# Side-chain chemistry of a minibinder against dihydropteroate synthase

A protein surface that mixes nonpolar and charged side chains poses a double problem: a binder must cover the nonpolar groups while compensating the polar ones for any water it displaces. The surface studied here belongs to bacterial dihydropteroate synthase, an enzyme of folate synthesis. All structures and binding effects described below were computed rather than measured.

Target sequence: MFQLSLPRGRSLDLSNPQIMGIVNTTPDSFSDGGKNYKNDSAVINALSLLDEGATILDIGGESTRPGASDVALQEELDRVIPVIKGIRAHSDCVISIDTSKAEVMKQAILAGADIINDVRALREDGCLTVAAEFPNVPICLMHMQGQPRTMQHDPQYDHLINDIKHFFDERIEACEQAGISRARLIIDPGFGFGKSLQHNFELLGQFNQFADFNMPVLAGLSRKSMFGMLLNRDTNERLPASLAGALLCVQQGAHILRVHDVRETNDVLQVWSAANHGVTK

Starting minibinder (88 residues): MSAEERLRRKKEEVINEMRMVAIEMYPIQIPQLPSSEKEKLKEEYLELLEEISELEENIDKYSLEEFREYLEELREELREIKEEAARR

Co-folded model of the target and the binder:
Amino acid sequence: MFQLSLPRGRSLDLSNPQIMGIVNTTPDSFSDGGKNYKNDSAVINALSLLDEGATILDIGGESTRPGASDVALQEELDRVIPVIKGIRAHSDCVISIDTSKAEVMKQAILAGADIINDVRALREDGCLTVAAEFPNVPICLMHMQGQPRTMQHDPQYDHLINDIKHFFDERIEACEQAGISRARLIIDPGFGFGKSLQHNFELLGQFNQFADFNMPVLAGLSRKSMFGMLLNRDTNERLPASLAGALLCVQQGAHILRVHDVRETNDVLQVWSAANHGVTK
Amino acid sequence: MSAEERLRRKKEEVINEMRMVAIEMYPIQIPQLPSSEKEKLKEEYLELLEEISELEENIDKYSLEEFREYLEELREELREIKEEAARR
Repeated sequence: MFQLSLPRGRSLDLSNPQIMGIVNTTPDSFSDGGKNYKNDSAVINALSLLDEGATILDIGGESTRPGASDVALQEELDRVIPVIKGIRAHSDCVISIDTSKAEVMKQAILAGADIINDVRALREDGCLTVAAEFPNVPICLMHMQGQPRTMQHDPQYDHLINDIKHFFDERIEACEQAGISRARLIIDPGFGFGKSLQHNFELLGQFNQFADFNMPVLAGLSRKSMFGMLLNRDTNERLPASLAGALLCVQQGAHILRVHDVRETNDVLQVWSAANHGVTK
Repeated sequence: MSAEERLRRKKEEVINEMRMVAIEMYPIQIPQLPSSEKEKLKEEYLELLEEISELEENIDKYSLEEFREYLEELREELREIKEEAARR
């Protein structure tokens, strides 16, 4: 049973699995209605995810998909800070900032973010220092082999699960040496980040191996290409596979599910909970 | 600061308030609706925000008084929404 301290005396209870809803901060080009409309529509979308059952909203301004281009610091700030402020103006929900830039972490926390979600596990310059400066902010450390732009070029492991566990051992030690308590950490094995099709399904089948860390574990496999490659499905056709993957991770001890389809995933969690703990309504 | 710059700043402040009021109205109403109507409400508020964005793009076309009247219409609607929510 895990309970994480958050800024302003709040906490996140992970005694049961929780949903982290992915907020799109780069709306479609159909509306070129200006900067304010793009930010406001992201806020509306974020608030709708809370109603659907998300307890955490994940805000990011830089794509971490394979082959994605890097985004300049100021552009990333412009994409995320107004959205965080807009959400905070209307809700005291848990906000996660998805970034690998130290300055974005700092400004997002000051704007109202509660959790650092870093696909590079605080390896970029200044990130350990910033994370240490804000002691009531949990950090999610994600495993990724390589870089987002090139990571899917022939990824190699000696032993997938053991190599991922060794990575977490090293990153947890780095956090502790920087003065970051282990009690603040969440681990994310990183589906689709530097992993082949076979690696991703091995990871899914062995997800329970990460319980050995005695830390909250995040599962993020929503709509990912592993399902498209297995099933020959486009991204918008991957909902049934995403729900199956989410359920498999919950059954193996996932504490946080990072998803696009919040309502449908919440339905899965309610059914799982009723089957395992009895009906509570 | 010129009189024109001061007027434009006042208009911008009113438009920002329109946006905040519009966003506030949305989440109050969502829990009261069946699932089939929640998507319609979301679309309606995205359209309202787009309409406010068009006012911003045409800021010189309307008077400050016209912007204040529209804001008051939004505030009255917010008041009605809050009163209805409180009765439940």

In the starting model, binder residues I23, Y26 and P27 of helix 1 and L46 and L49 of helix 2 covered a patch around target I44 and L47. Binder R19 and K38 formed salt bridges with target D40 and D51, respectively, and binder K42 hydrogen-bonded to target N45. Each variant was made from, and compared with, the best design so far, termed the working design.

## M20F/E50Q

Swapping in M20F/E50Q gave a stronger predicted binder. On helix 1, M20 had only grazed target H90, whereas F20 rested against both A89 and H90. On helix 2, Q50 lay against target Y37, as the glutamate had. The broader contact of the phenyl ring offered a plausible explanation, but removing the charge may also have mattered, and neither change was tested alone. Both entered the working design.

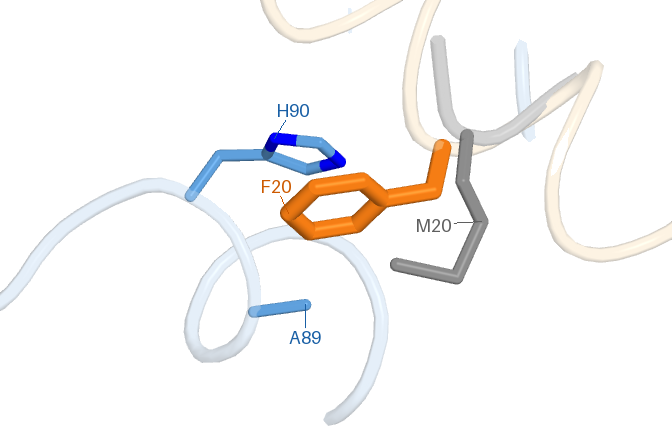
M20F beside target A89 and H90, with the old side chain in gray, the new one in orange and target residues in blue. These views use one predicted model apiece and draw its polar contacts as dashes; some don't hold up in repeat predictions, and the text doesn't count them.

## I30R

I30R appeared to impair predicted binding severely. The isoleucine, on helix 1, had lain against target D51; arginine kept that contact, added a salt bridge to it and reached target S48. Binder R19 also gained a hydrogen bond to target N36. However, binder F20 and Y26 lost contact with target A89 and L47, respectively, and a hydrogen bond from binder E24 to target H90, acquired with M20F/E50Q, disappeared. The new ion pair may have come at the expense of the fit along helix 1. I30 was retained.

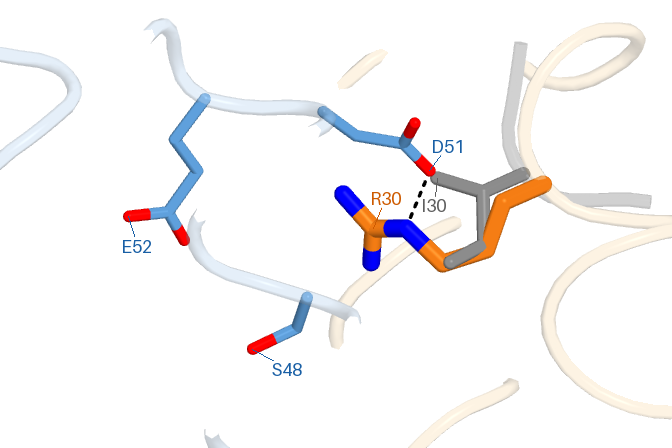
I30R with target S48, D51 and E52.

## I30Y

According to the calculations, I30Y greatly compromised binding. The variant could not be placed reliably on the target, so nothing could be said about what replaced the contact with target D51. A large aromatic ring may have been hard to accommodate where the compact isoleucine had fitted. The change was discarded.

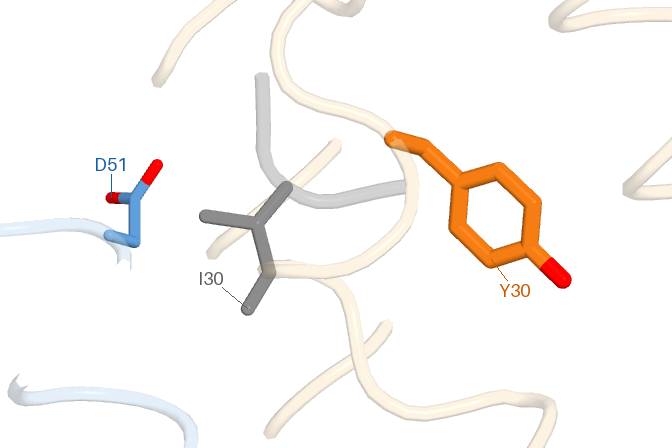
I30Y near target D51, with the variant laid onto the working design's pose.

## Q50W

With Q50W, predicted recognition of the target deteriorated. Like glutamine, the tryptophan on helix 2 met target Y37, and it also extended to the loop residue G33. The contacts did not explain the decline, though they showed that touching more of the target was no guarantee of improvement. Q50 stayed.

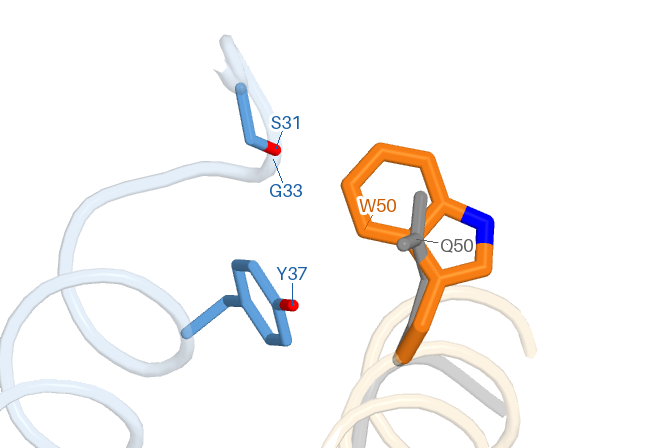
Q50W with target S31, G33 and Y37.

## I23S/L49R

Introducing I23S/L49R left a much weaker predicted binder, which adopted a different pose. I23 had contacted target D40, V43, I44 and H90, while L49 had covered target Y37, D40 and I44. In the new arrangement, S23 touched target S41 and I44, and R49 formed a hydrogen bond to target S48 and a salt bridge to target E52. Losing nonpolar side chains from both helices probably undermined the original fit around I44, although their separate effects were unresolved. Neither change was kept.

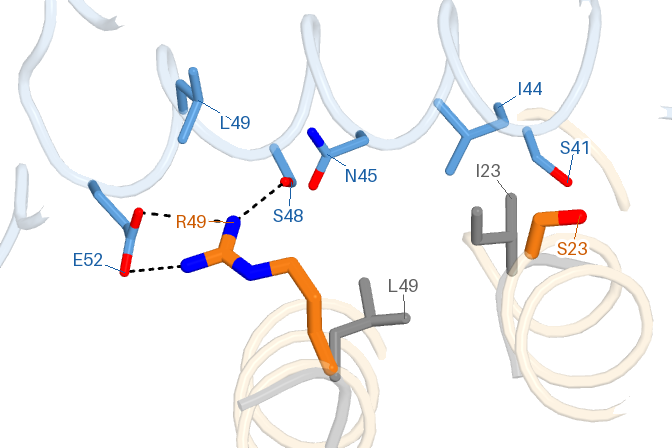
I23S/L49R with target S41, I44, S48 and E52, the old binder laid onto the new pose.

## S35Y

S35Y appeared to improve binding in the model. The serine on helix 2 had scarcely reached target R263, whereas tyrosine lay against the arginine and hydrogen-bonded to it. Tyrosine suits such a partner because it offers both a flat surface and a polar tip, and its greater reach probably made this position useful. The change was carried forward.

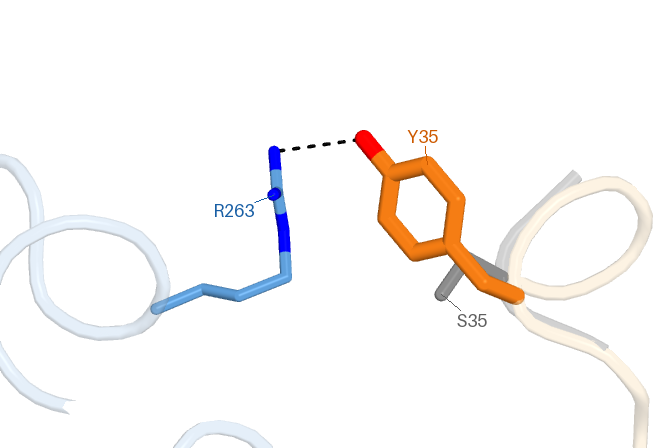
S35Y beside target R263.

## K42Q

By the calculations, K42Q compromised binding severely. Glutamine preserved the hydrogen bond from helix 2 to target N45 but lacked the lysine's close packing against that residue. The hydrogen bonds from binder E24 to target H90 and from binder Y35 to target R263 were also lost. Lysine therefore seemed to supply more than a hydrogen-bond donor, perhaps through its long aliphatic stem or its charge near an acidic surface. K42 was retained.

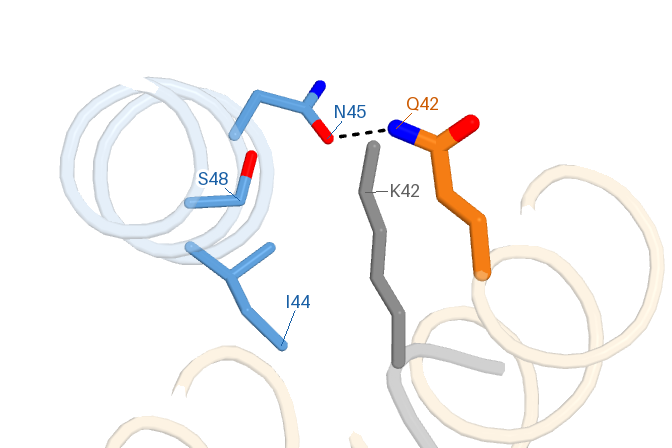
K42Q with target I44, N45 and S48.

## I23F

When I23F was made, modelled recognition deteriorated sharply. Phenylalanine kept the isoleucine's contacts with target D40, I44 and H90 and also touched V43, while binder E57 gained a hydrogen bond to the backbone of target G34. Against this, binder P27 parted from target L47, and binder E24 and Y35 lost their hydrogen bonds to the target. A bulkier residue at the centre of the interface may have disturbed the fit around it. The working design kept I23.

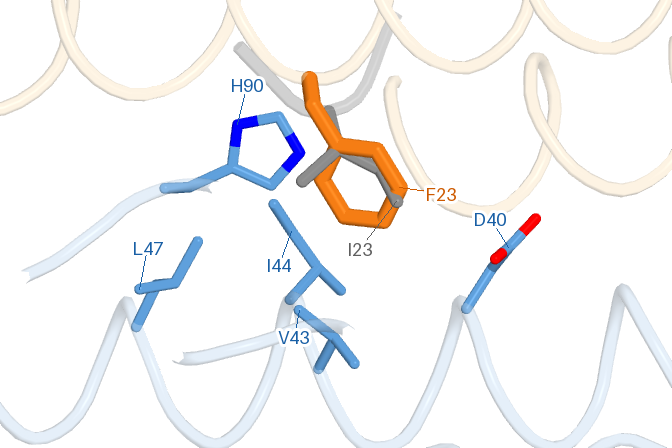
I23F among target D40, V43, I44, L47 and H90.

## I23L/L49E

Swapping in I23L/L49E produced a far weaker predicted binder, with no dependable placement on the target. Both original residues had contacted target D40 and I44. In that arrangement, E49 would have brought a negative charge close to an aspartate and a nonpolar side chain, a likely penalty. The different branching of leucine at position 23 could also have contributed. Both changes were dropped.

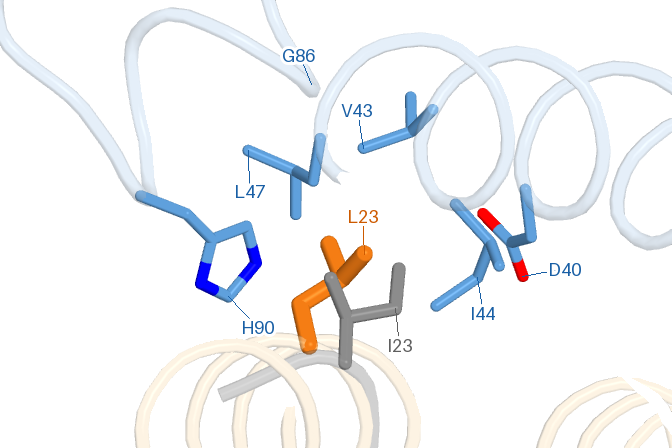
I23L near target D40, V43, I44 and H90, with the variant laid onto the working design's pose.

## I30K/Q50F

I30K/Q50F appeared to impair computed binding greatly. K30 remained against target D51 and added a hydrogen bond to the backbone of target L47, while binder K38 gained packing against D51. F50 kept the contact with target Y37 and reached G33, as tryptophan had. These added contacts did not account for the loss. The result agreed with the earlier penalties for larger residues at each position, but could not be assigned to either, and the pair was set aside.

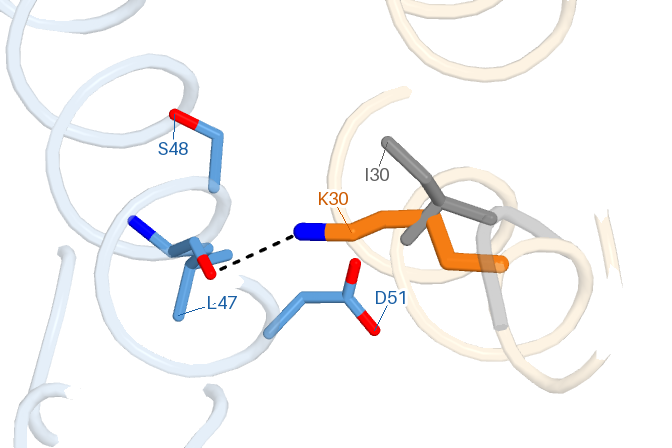
I30K with target L47, S48 and D51.

## Y26W/K42H

The calculations indicated that Y26W/K42H strongly compromised binding, and they yielded no trustworthy complex. Y26 had lain on the nonpolar patch around target I44, and K42 had engaged the adjacent N45. Tryptophan may have been too bulky, and histidine, shorter and mostly uncharged, may have been a poor substitute for lysine. Either could have been responsible, and neither was adopted.

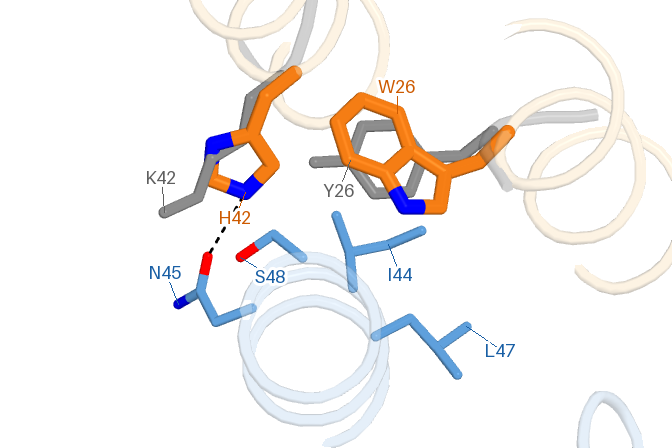
Y26W/K42H with target I44, N45, L47 and S48.

## Y35Q/L49K

Once Y35Q/L49K was introduced, predicted recognition deteriorated steeply, and the binder's position became uncertain. The changes removed the ring that had met target R263 and the leucine that had covered target Y37, D40 and I44. Charge of either sign at binder position 49 had now accompanied large losses, suggesting a need for a nonpolar residue, although another change was present each time. The working design was unaltered.

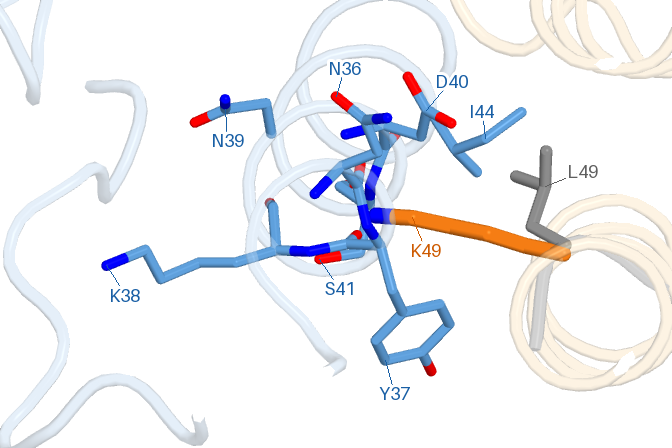
L49K near target Y37, D40 and I44, with the variant laid onto the working design's pose.

## Q29A

Substituting Q29A left an about equally good predicted binder. Neither glutamine nor alanine at this helix 1 position made a persistent contact with the target. The hydrogen bond from binder Y35 to target R263 disappeared without evident cost, which suggested that it was not essential. Q29 was kept.

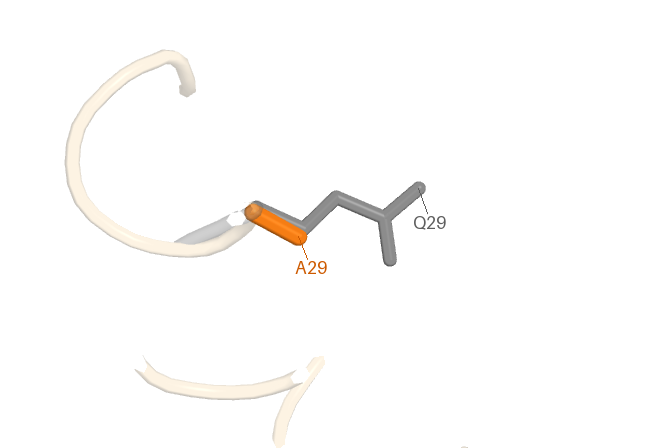
Q29A, with no target residue close enough to be drawn.

## P27K

P27K appeared to improve predicted binding. Proline had touched target L47; lysine instead lay along target H90 and hydrogen-bonded to its backbone, while binder I23 regained contact with target V43. Lysine can reach a backbone carbonyl while its stem covers neighbouring surface. Replacing proline, which lacks a backbone amide hydrogen, may also have relaxed helix 1. The change joined the working design.

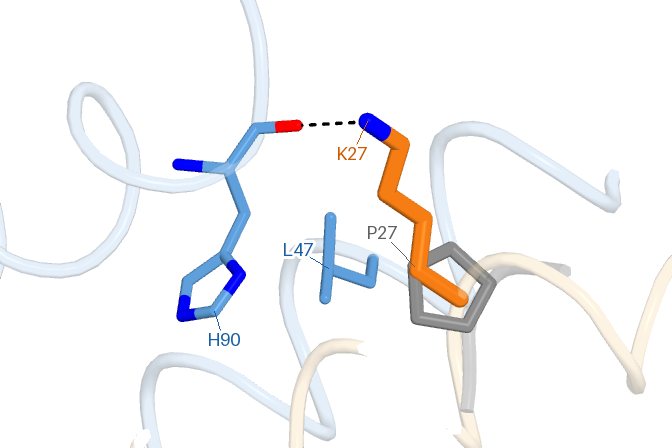
P27K with target L47 and H90.

## Y35D

In the calculations, Y35D appeared to be neutral for binding. Tyrosine, which by now rested against target R263 without a hydrogen bond, gave way to an aspartate that formed a salt bridge with it. Charge pairing seemed to compensate for the lost aromatic contact, but offered no clear advantage, so Y35 remained.

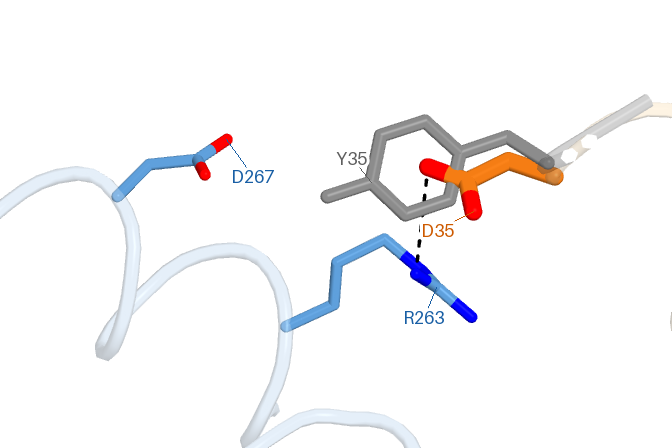
Y35D with target R263 and D267.

## M20F/P27K/S35Y/E50Q

The best design overall carried M20F/P27K/S35Y/E50Q. It was predicted to bind far better than the starting design, and its interface was modelled with confidence.

Final sequence: MSAEERLRRKKEEVINEMRFVAIEMYKIQIPQLPYSEKEKLKEEYLELLQEISELEENIDKYSLEEFREYLEELREELREIKEEAARR

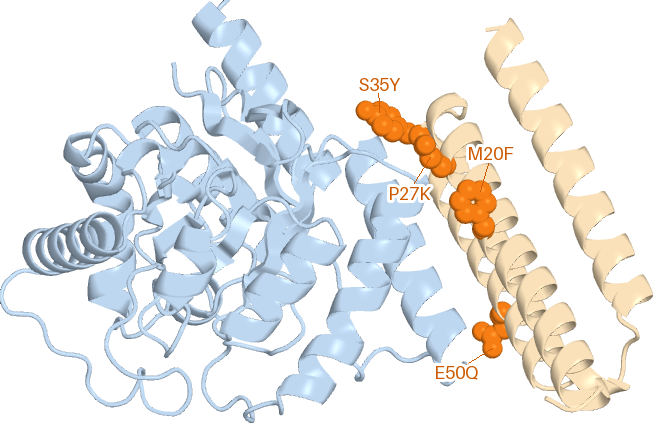
The final complex, with the target in pale blue, the binder in pale orange and side chains that differ from the start as orange spheres.

The predictions favored a largely nonpolar centre, with binder I23, Y26, L46 and L49 gathered around target I44. Beside it, they preferred lysine to glutamine at binder position 42, facing target N45, and the compact I30 against target D51. Around target H90, they favored lysine at binder position 27, accompanied by F20 and E24, although F20 was supported only jointly with Q50. Target R263 was served about equally by tyrosine or aspartate at binder position 35. The salt bridges from binder R19 and K38 to target D40 and D51 persisted, but these residues, like E24 and L46, were never varied.

The predictions disfavored aromatic bulk at binder positions 23, 30 and 50, arginine at 30 despite its salt bridge and, on the evidence of paired changes only, charge at 49. On the whole, they favored preserving the close fit around target I44 while extending the interface at its edges, toward H90 and R263.